The target is a DUF2917 domain-containing protein from Nostocales, and the sequence used here may be just one domain of it.

Target sequence: MLRSKQTISLPILITLKQNQSFRLPELVDELQVFSGCAWMTVAGQDIILNNQQIASIPHSKEGAIISPIGQEILILELRTKATSLIQ

The site is mostly strand surface. Target L13, F34 and I75 offer hydrophobic side chains, with polar T15 and Q52 and charged E77 and R79 nearby. The binder is a 117-residue nanobody, numbered sequentially along its chain rather than by an antibody scheme.

Starting binder: QVQLQESGGGLVQPGGSLRLSCAASGFVSSIILMRWYRQAPGEEREFVAFILAGDGKTNYADSVKGRFTISRDNGKNTLYLQMNSLKPEDTAVYFCVATREFQPLSWGQGTQVTVSS

In silico complex, binder last:
Amino acid sequence: MLRSKQTISLPILITLKQNQSFRLPELVDELQVFSGCAWMTVAGQDIILNNQQIASIPHSKEGAIISPIGQEILILELRTKATSLIQ
Amino acid sequence: QVQLQESGGGLVQPGGSLRLSCAASGFVSSIILMRWYRQAPGEEREFVAFILAGDGKTNYADSVKGRFTISRDNGKNTLYLQMNSLKPEDTAVYFCVATREFQPLSWGQGTQVTVSS
């Protein structure tokens, strides 16, 4: 289900179920959680994002990986500030 | 594709109420998230409210909490925004937005709301 990056047009909404993870495409620098709770690993840090949070994603050579916490389906929108002319 | 058509905008006095509707057609059963945005002249587009298609959870911008209510009909084909206690600051074009997984956002054309004496 989860796909590697670079062909994805932003913004895009994704859903992640328990035991799924998603590597964020290089263009993604902002995300919003609409449902569920997310665990994001980026730049040597673990960041917990709760329902309705909007977060800026630090740029990192390693990229960022996001996965759901708990049983609830994680619903989130991936964005780039450069394409935010229509938000 | 999802097609969206807003209605219900108009001119209203401060303190008044309006109910916006957004009729959705096309691939409506695959919609995950529906939203209202607004844009006042010379301003950036502003989030107003969202509702999740699955469980009906909602959220609101702080500027409208307690005054606006987002809802959907049981058939899931029409999105509503009930706007109460309207203020001049609420004057804007209001847009309906629907989102399906891995698809471009679907935007309506907008409906004008003007709050003025």

In CDR1, binder I32 rests on target L13 and I75, and L33 on target L13 and F34. Binder R35 forms a salt bridge with target E77, close to the like-charged R79. In CDR2, F50 and L52 cover target F34, while F50 and N59 meet target Q52. Binder K57 pairs with target E72, which also has the acidic binder D55 nearby. CDR3 follows the target from P11 to T15, using T99, E101, F102 and L105.

All structures and outcomes here come from a structure prediction model, not from measurement, and real binding may differ. Each variant is made from and compared with the baseline, the best design up to that point.

## Variant 1: L33V + L52T

L33V + L52T ranks far worse than the starting design. Both binder leucines lie against target F34, and L33 also reaches target L13. With the shorter replacements, the model finds no reliable pose. Thinner hydrophobic cover over F34 is a plausible cause, though the two edits cannot be separated.

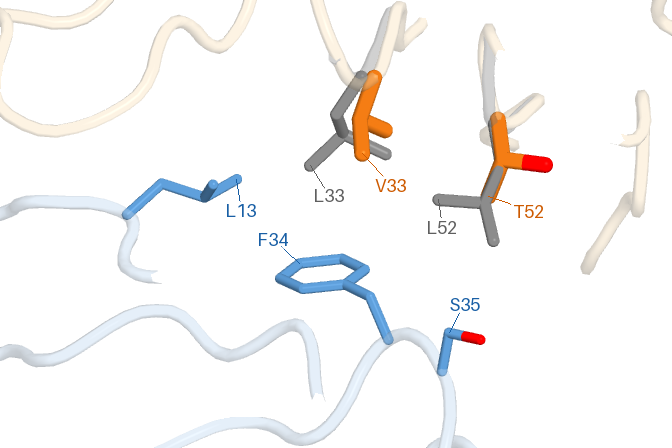
L33V + L52T laid onto the earlier pose near target L13, F34 and S35, with old side chains gray, new ones orange and target residues blue. Throughout, dashed lines are the polar contacts of just the one model drawn; the description keeps to bonds found in a majority of the models.

## Variant 2: E101D

With E101D, predicted affinity is higher. The CDR3 glutamate packs against target I14 and T15 and hydrogen-bonds to T15, including its backbone. Aspartate gives up I14, keeps the T15 interactions and adds a salt bridge with target R3, so the shorter reach seems to place the carboxylate better. Binder F102 also gains target F22, and K57 trades its salt bridge with target E72 for a hydrogen bond to target N51. This becomes the baseline.

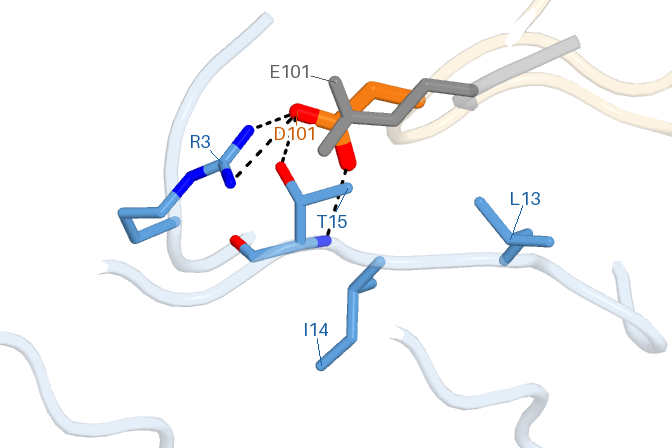
E101D beside target R3, L13, I14 and T15.

## Variant 3: F102L

F102L gives a large predicted loss. In the baseline, this CDR3 phenylalanine packs against target K5, I12, I14 and F22, with backbone hydrogen bonds to target K5 and L13. Leucine is still hydrophobic but lacks the broad, flat ring that probably spans these residues, and no convincing complex forms.

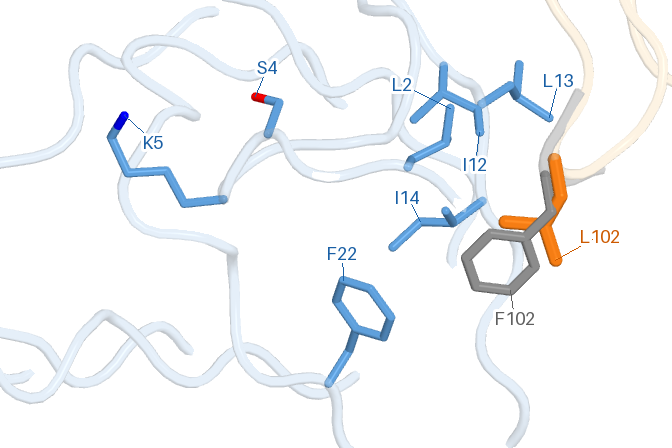
F102L among target K5, I12, I14 and F22.

## Variant 4: I32V

I32V is expected to be a weaker binder. Valine touches the same target residues as isoleucine, L13, T15 and I75, although binder K57 loses its hydrogen bond to target N51. The contacts do not clearly explain the result; one carbon fewer may mean looser packing.

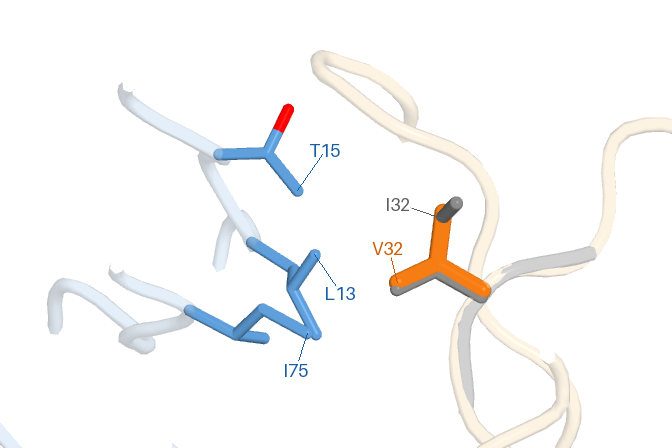
I32V against target L13, T15 and I75.

## Variant 5: S29D + L105P

S29D + L105P leaves predicted affinity about the same. Binder position 29 has no consistent target contact as either residue, and proline at 105 sits on target P11 as leucine does. Binder Q103 gains a main-chain hydrogen bond with target L13, without a net benefit. Neither edit is kept.

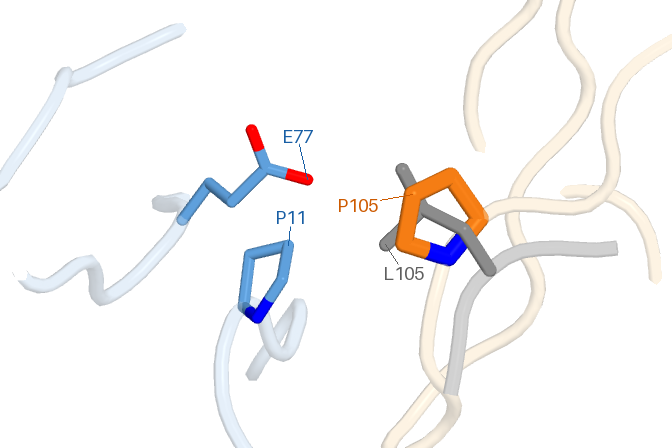
L105P with target P11 and E77.

## Variant 6: P104Y

P104Y is predicted to diminish binding sharply. Binder P104 only grazes target P11, yet the tyrosine variant cannot be placed reliably. So slight a contact does not account for that. The proline may help shape CDR3, or tyrosine may be too bulky here.

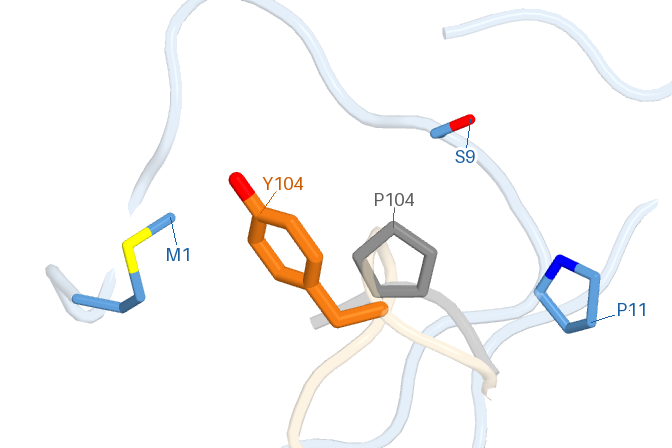
P104Y laid onto the earlier pose, near target M1, S9 and P11.

## Variant 7: K57Y

Predicted affinity is much lower with K57Y. The CDR2 lysine hydrogen-bonds to target N51, whereas tyrosine leaves the pose uncertain. One hydrogen bond seems too little to explain this, and a stiff ring may fit poorly where a flexible, charged chain lay.

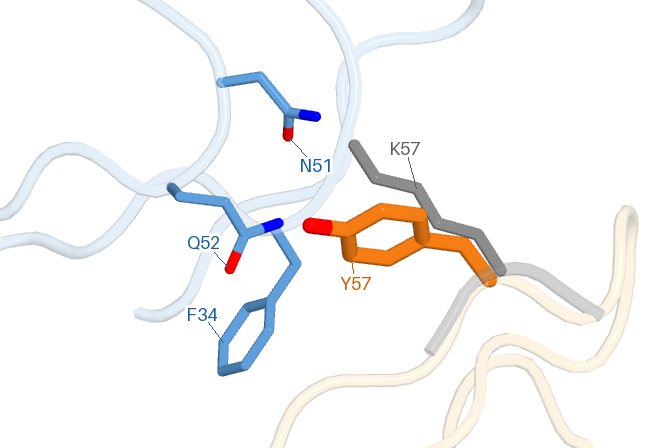
K57Y near target F34, N51 and Q52.

## Variant 8: F102G

F102G ranks far below the baseline. Glycine removes the side chain that packs against target K5, I12, I14 and F22, and the model no longer settles on a complex. Glycine can still make backbone hydrogen bonds, so that capacity alone appears insufficient.

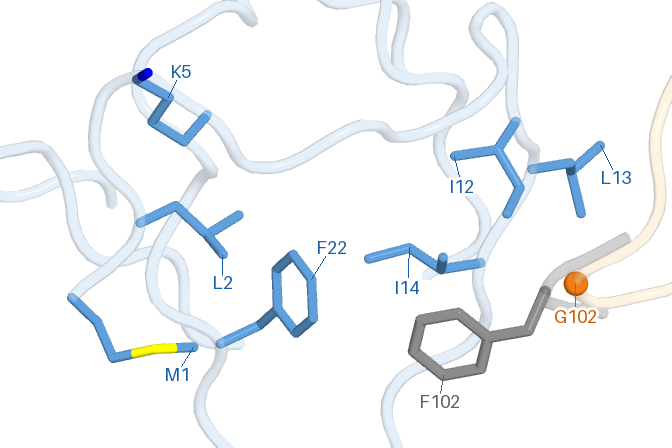
F102G with target K5, I12, L13, I14 and F22.

## Variant 9: F102D

F102D is expected to be a much weaker binder, with no dependable pose. It puts a small, charged group where the ring meets target I12, I14 and F22. Target R3 and K5 are nearby, but their positive charge apparently cannot make up for the lost nonpolar packing.

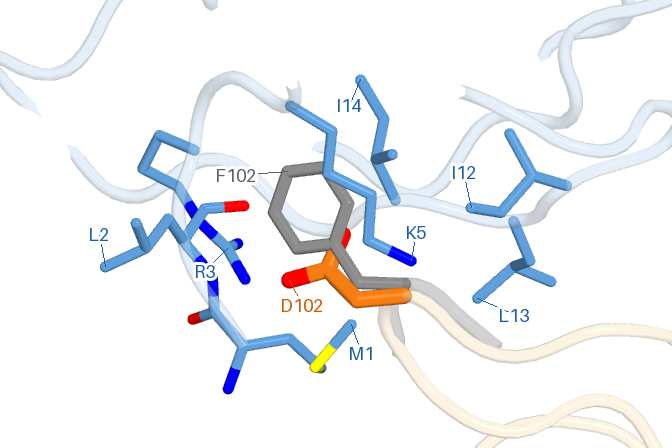
F102D laid onto the earlier pose, among target R3, K5, I12 and I14.

## Variant 10: K57R + F102L

K57R + F102L brings a steep predicted loss. The baseline's lysine bond to target N51 and its phenylalanine packing give way to an uncertain pose. F102L does as much alone, so this says little about arginine at 57, except that it does not rescue the leucine.

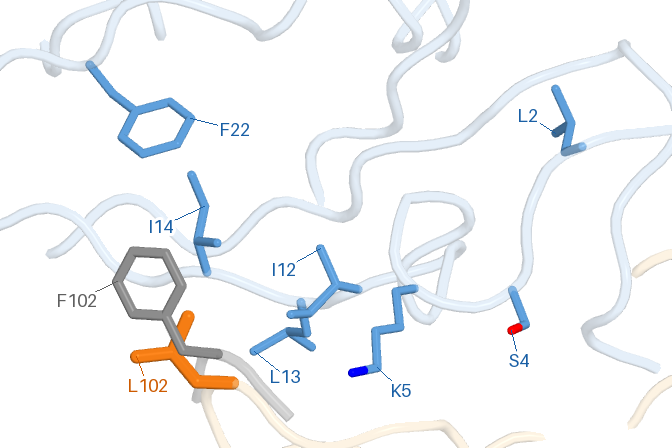
F102L in this pair, beside target K5, I12, I14 and F22.

## Variant 11: F102I

With F102I, predicted affinity falls a long way. Isoleucine is hydrophobic and favors strand conformations, which might suit backbone pairing with target L13. Even so, no credible pose emerges, again suggesting that target I12, I14 and F22 are better served by a ring.

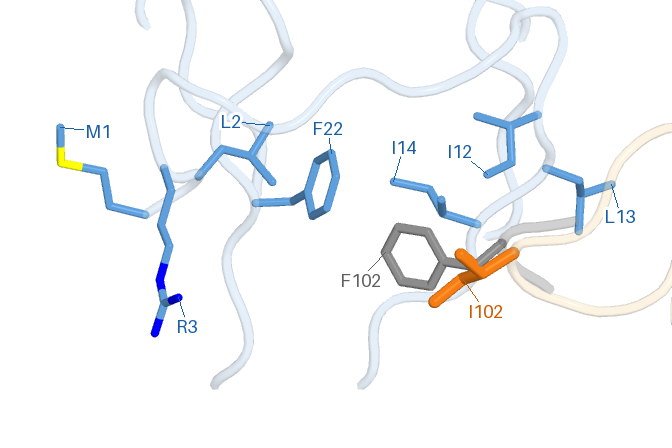
F102I near target I12, L13, I14 and F22.

## Variant 12: F102L + Q103E

F102L + Q103E ranks much worse. Binder Q103 only brushes target I12 and L13, and making it acidic while removing the neighboring ring leaves the complex poorly defined. F102L is enough to explain this, so the glutamate's own effect is unknown.

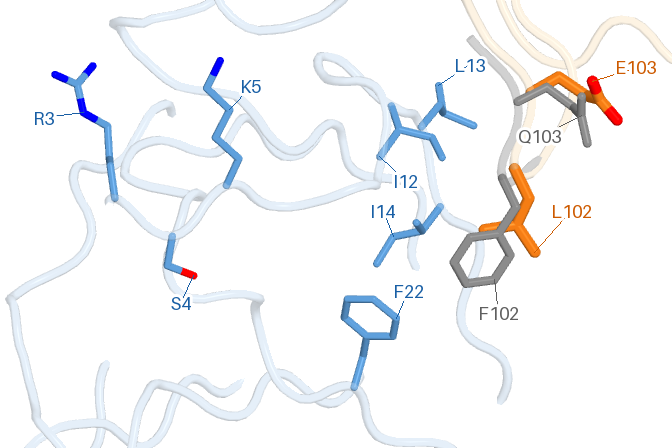
F102L + Q103E with target R3, K5, I12, L13, I14 and F22.

## Variant 13: L33I + Q103S

L33I + Q103S is predicted to diminish binding greatly, and the model cannot place it with confidence. Binder L33 lies against target L13 and F34; isoleucine has the same size but branches closer to the backbone, which could spoil that fit. Serine, meanwhile, shortens a side chain with little target contact. Either edit could be responsible.

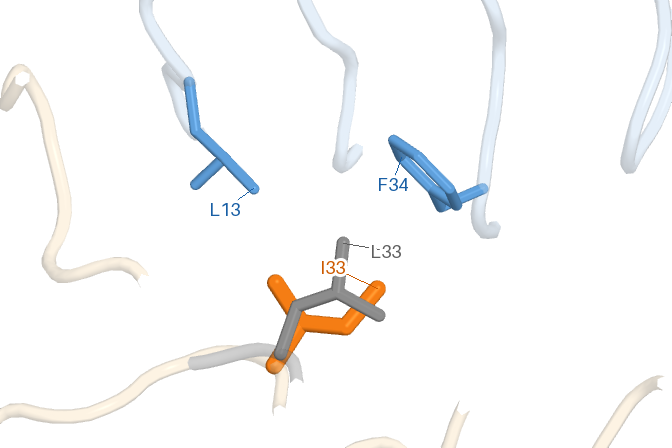
L33I against target L13 and F34.

## Variant 14: T99S + L105P

T99S + L105P gives a large predicted gain. Serine still contacts target L13, and proline still contacts target P11. Binder Q103 gains a main-chain hydrogen bond with target L13, while K57 loses its bond to target N51.

The Q103 bond also appears with L105P in variant 5, so proline may hold CDR3 in a shape that pairs with the target strand. That variant ranks no better, however, so the bond alone does not explain the gain. Dropping the threonine methyl may let the loop settle, or S29D may have masked a benefit earlier. Both edits join E101D in the new baseline.

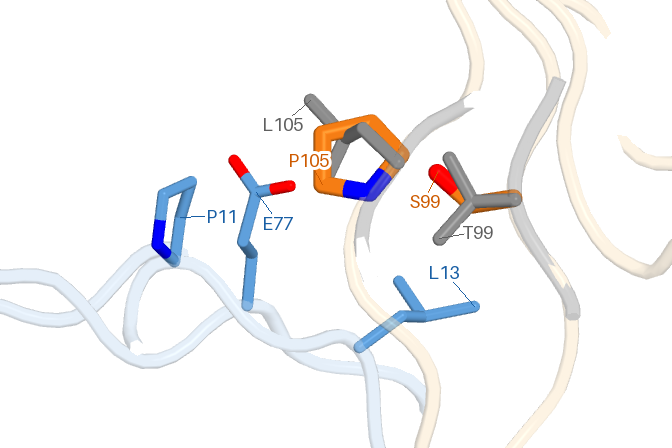
T99S + L105P near target P11, L13 and E77.

## Variant 15: L52Y

L52Y ranks far worse than this baseline. Binder L52 now makes only glancing contact with target F34, S35 and I75, but tyrosine there yields no trustworthy pose. Light contact need not mean spare room: the position may be particular about side-chain size and shape.

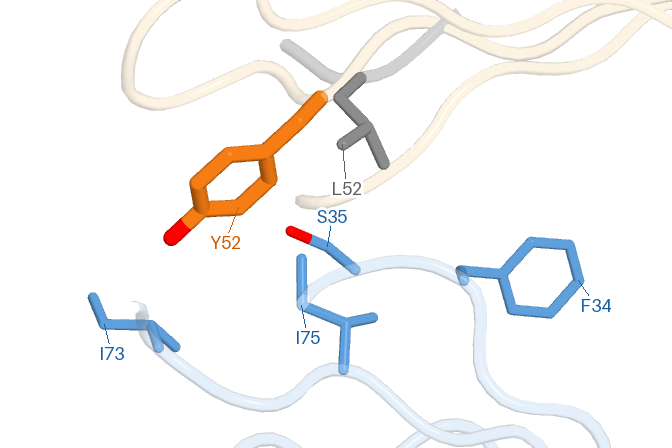
L52Y beside target F34, S35, I73 and I75.

## Variant 16: I32N

Predicted affinity drops sharply with I32N. Asparagine hydrogen-bonds to target T15 but gives up isoleucine's packing on target L13, T15 and I75. In CDR3, D101 loses its salt bridge to target R3 and F102 its bond to target K5, although K57 regains target E72. Together with I32V, this suggests that position 32 needs nonpolar bulk, for which a hydrogen bond is a poor substitute.

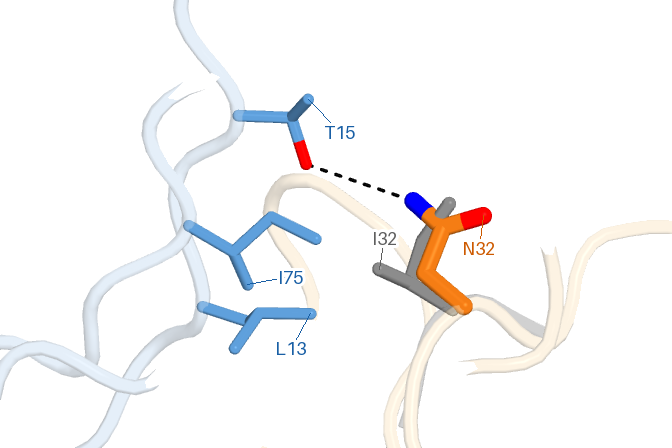
I32N with target L13, T15 and I75.

## Variant 17: D101E + P105L

D101E + P105L is expected to be a weaker binder. These reversions leave T99S as the only difference from the start. Glutamate keeps the bonds to target T15 and regains target I14, but loses the R3 salt bridge; leucine still meets target P11. The backbone bonds from binder F102 to target K5 and from Q103 to target L13 disappear, and a new contact between binder Y37 and target I86 does not compensate. Serine at 99 therefore does not deliver the whole predicted improvement alone.

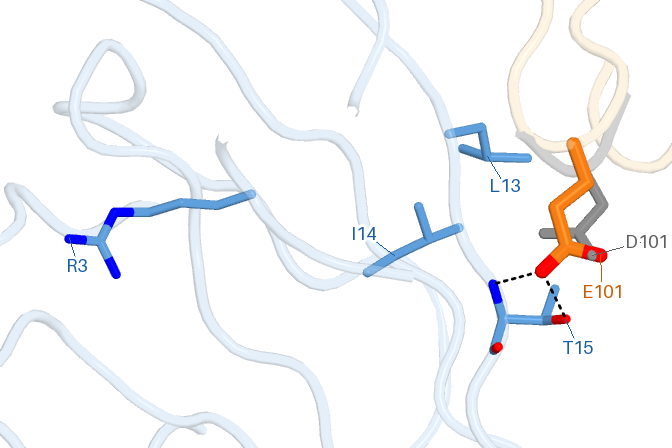
D101E beside target R3, L13, I14 and T15.

## Variant 18: R35Y + L52W

R35Y + L52W produces a large predicted loss and no well-defined pose. Binder R35 lies on target F34 and pairs with target E77. Tyrosine would relieve the like-charge approach to target R79 but cannot form the salt bridge. Tryptophan adds bulk at 52, where tyrosine already ranks poorly, so the arginine's own contribution remains unresolved.

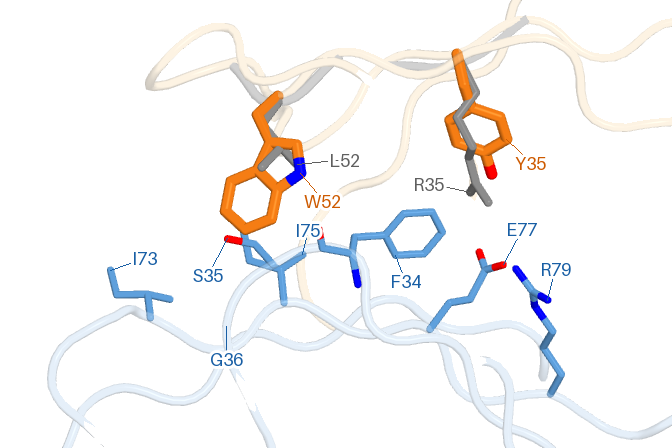
R35Y + L52W laid onto the earlier pose, near target F34, S35, I75, E77 and R79.

## Variant 19: F102V

F102V ranks worse. In this baseline, the phenylalanine packs against target R3, S4, K5, I14 and F22. Valine keeps only the main-chain hydrogen bond with target L13, losing that packing and the bond to target K5. The binder's D101 salt bridge to target R3 and F50 contact with target Q52 also go, while K57 recovers target E72. A pose survives, unlike with earlier edits here, but the baseline differs, so this does not show that valine suits the position better than leucine or isoleucine.

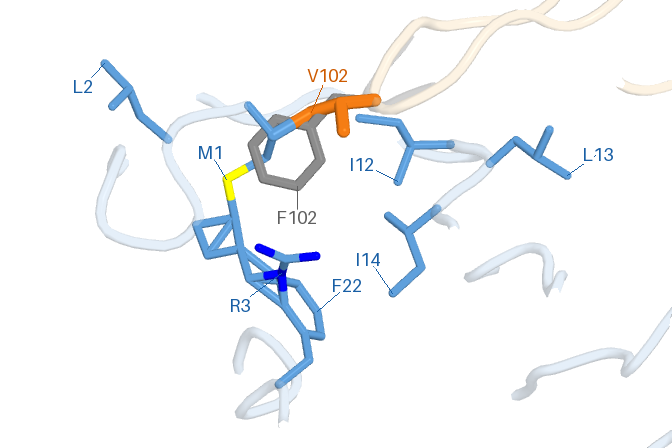
F102V among target R3, I12, L13, I14 and F22.

## What this target wants

The best design overall is variant 14, carrying T99S + E101D + L105P. It ranks far better than the start, and the model has moderate confidence in its interface.

Final binder: QVQLQESGGGLVQPGGSLRLSCAASGFVSSIILMRWYRQAPGEEREFVAFILAGDGKTNYADSVKGRFTISRDNGKNTLYLQMNSLKPEDTAVYFCVASRDFQPPSWGQGTQVTVSS

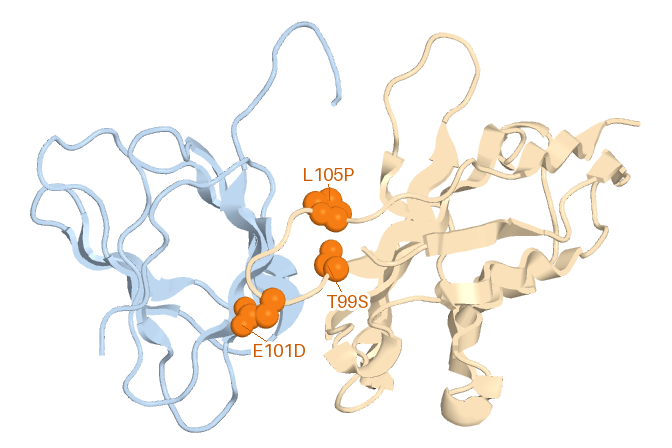
The final complex, with the target pale blue, the binder pale orange and the side chains changed from the start as orange spheres.

The predictions favor a CDR3 that pairs with target L13 through the backbones of binder F102 and Q103. At 102 they favor phenylalanine, spread across target I14, F22 and the R3 to K5 stretch; every smaller residue tried ranks worse. At 101 they favor the short acid aspartate, which reaches both target R3 and T15. Serine at 99, against target L13, and proline at 105, against target P11, are supported as a pair.

Around target L13, F34 and I75, the predictions favor keeping the hydrophobic binder residues I32, L33 and L52, although the evidence for L33 comes only from paired edits. Binder R35 supplies a positive charge for target E77, and F50 and N59 meet target Q52, but none of these three is tested alone.

The predictions argue against a smaller or polar side chain at 32, losing the ring at 102, and tyrosine at 52, 57 or 104, even though the original residues at those three positions make little contact with the target.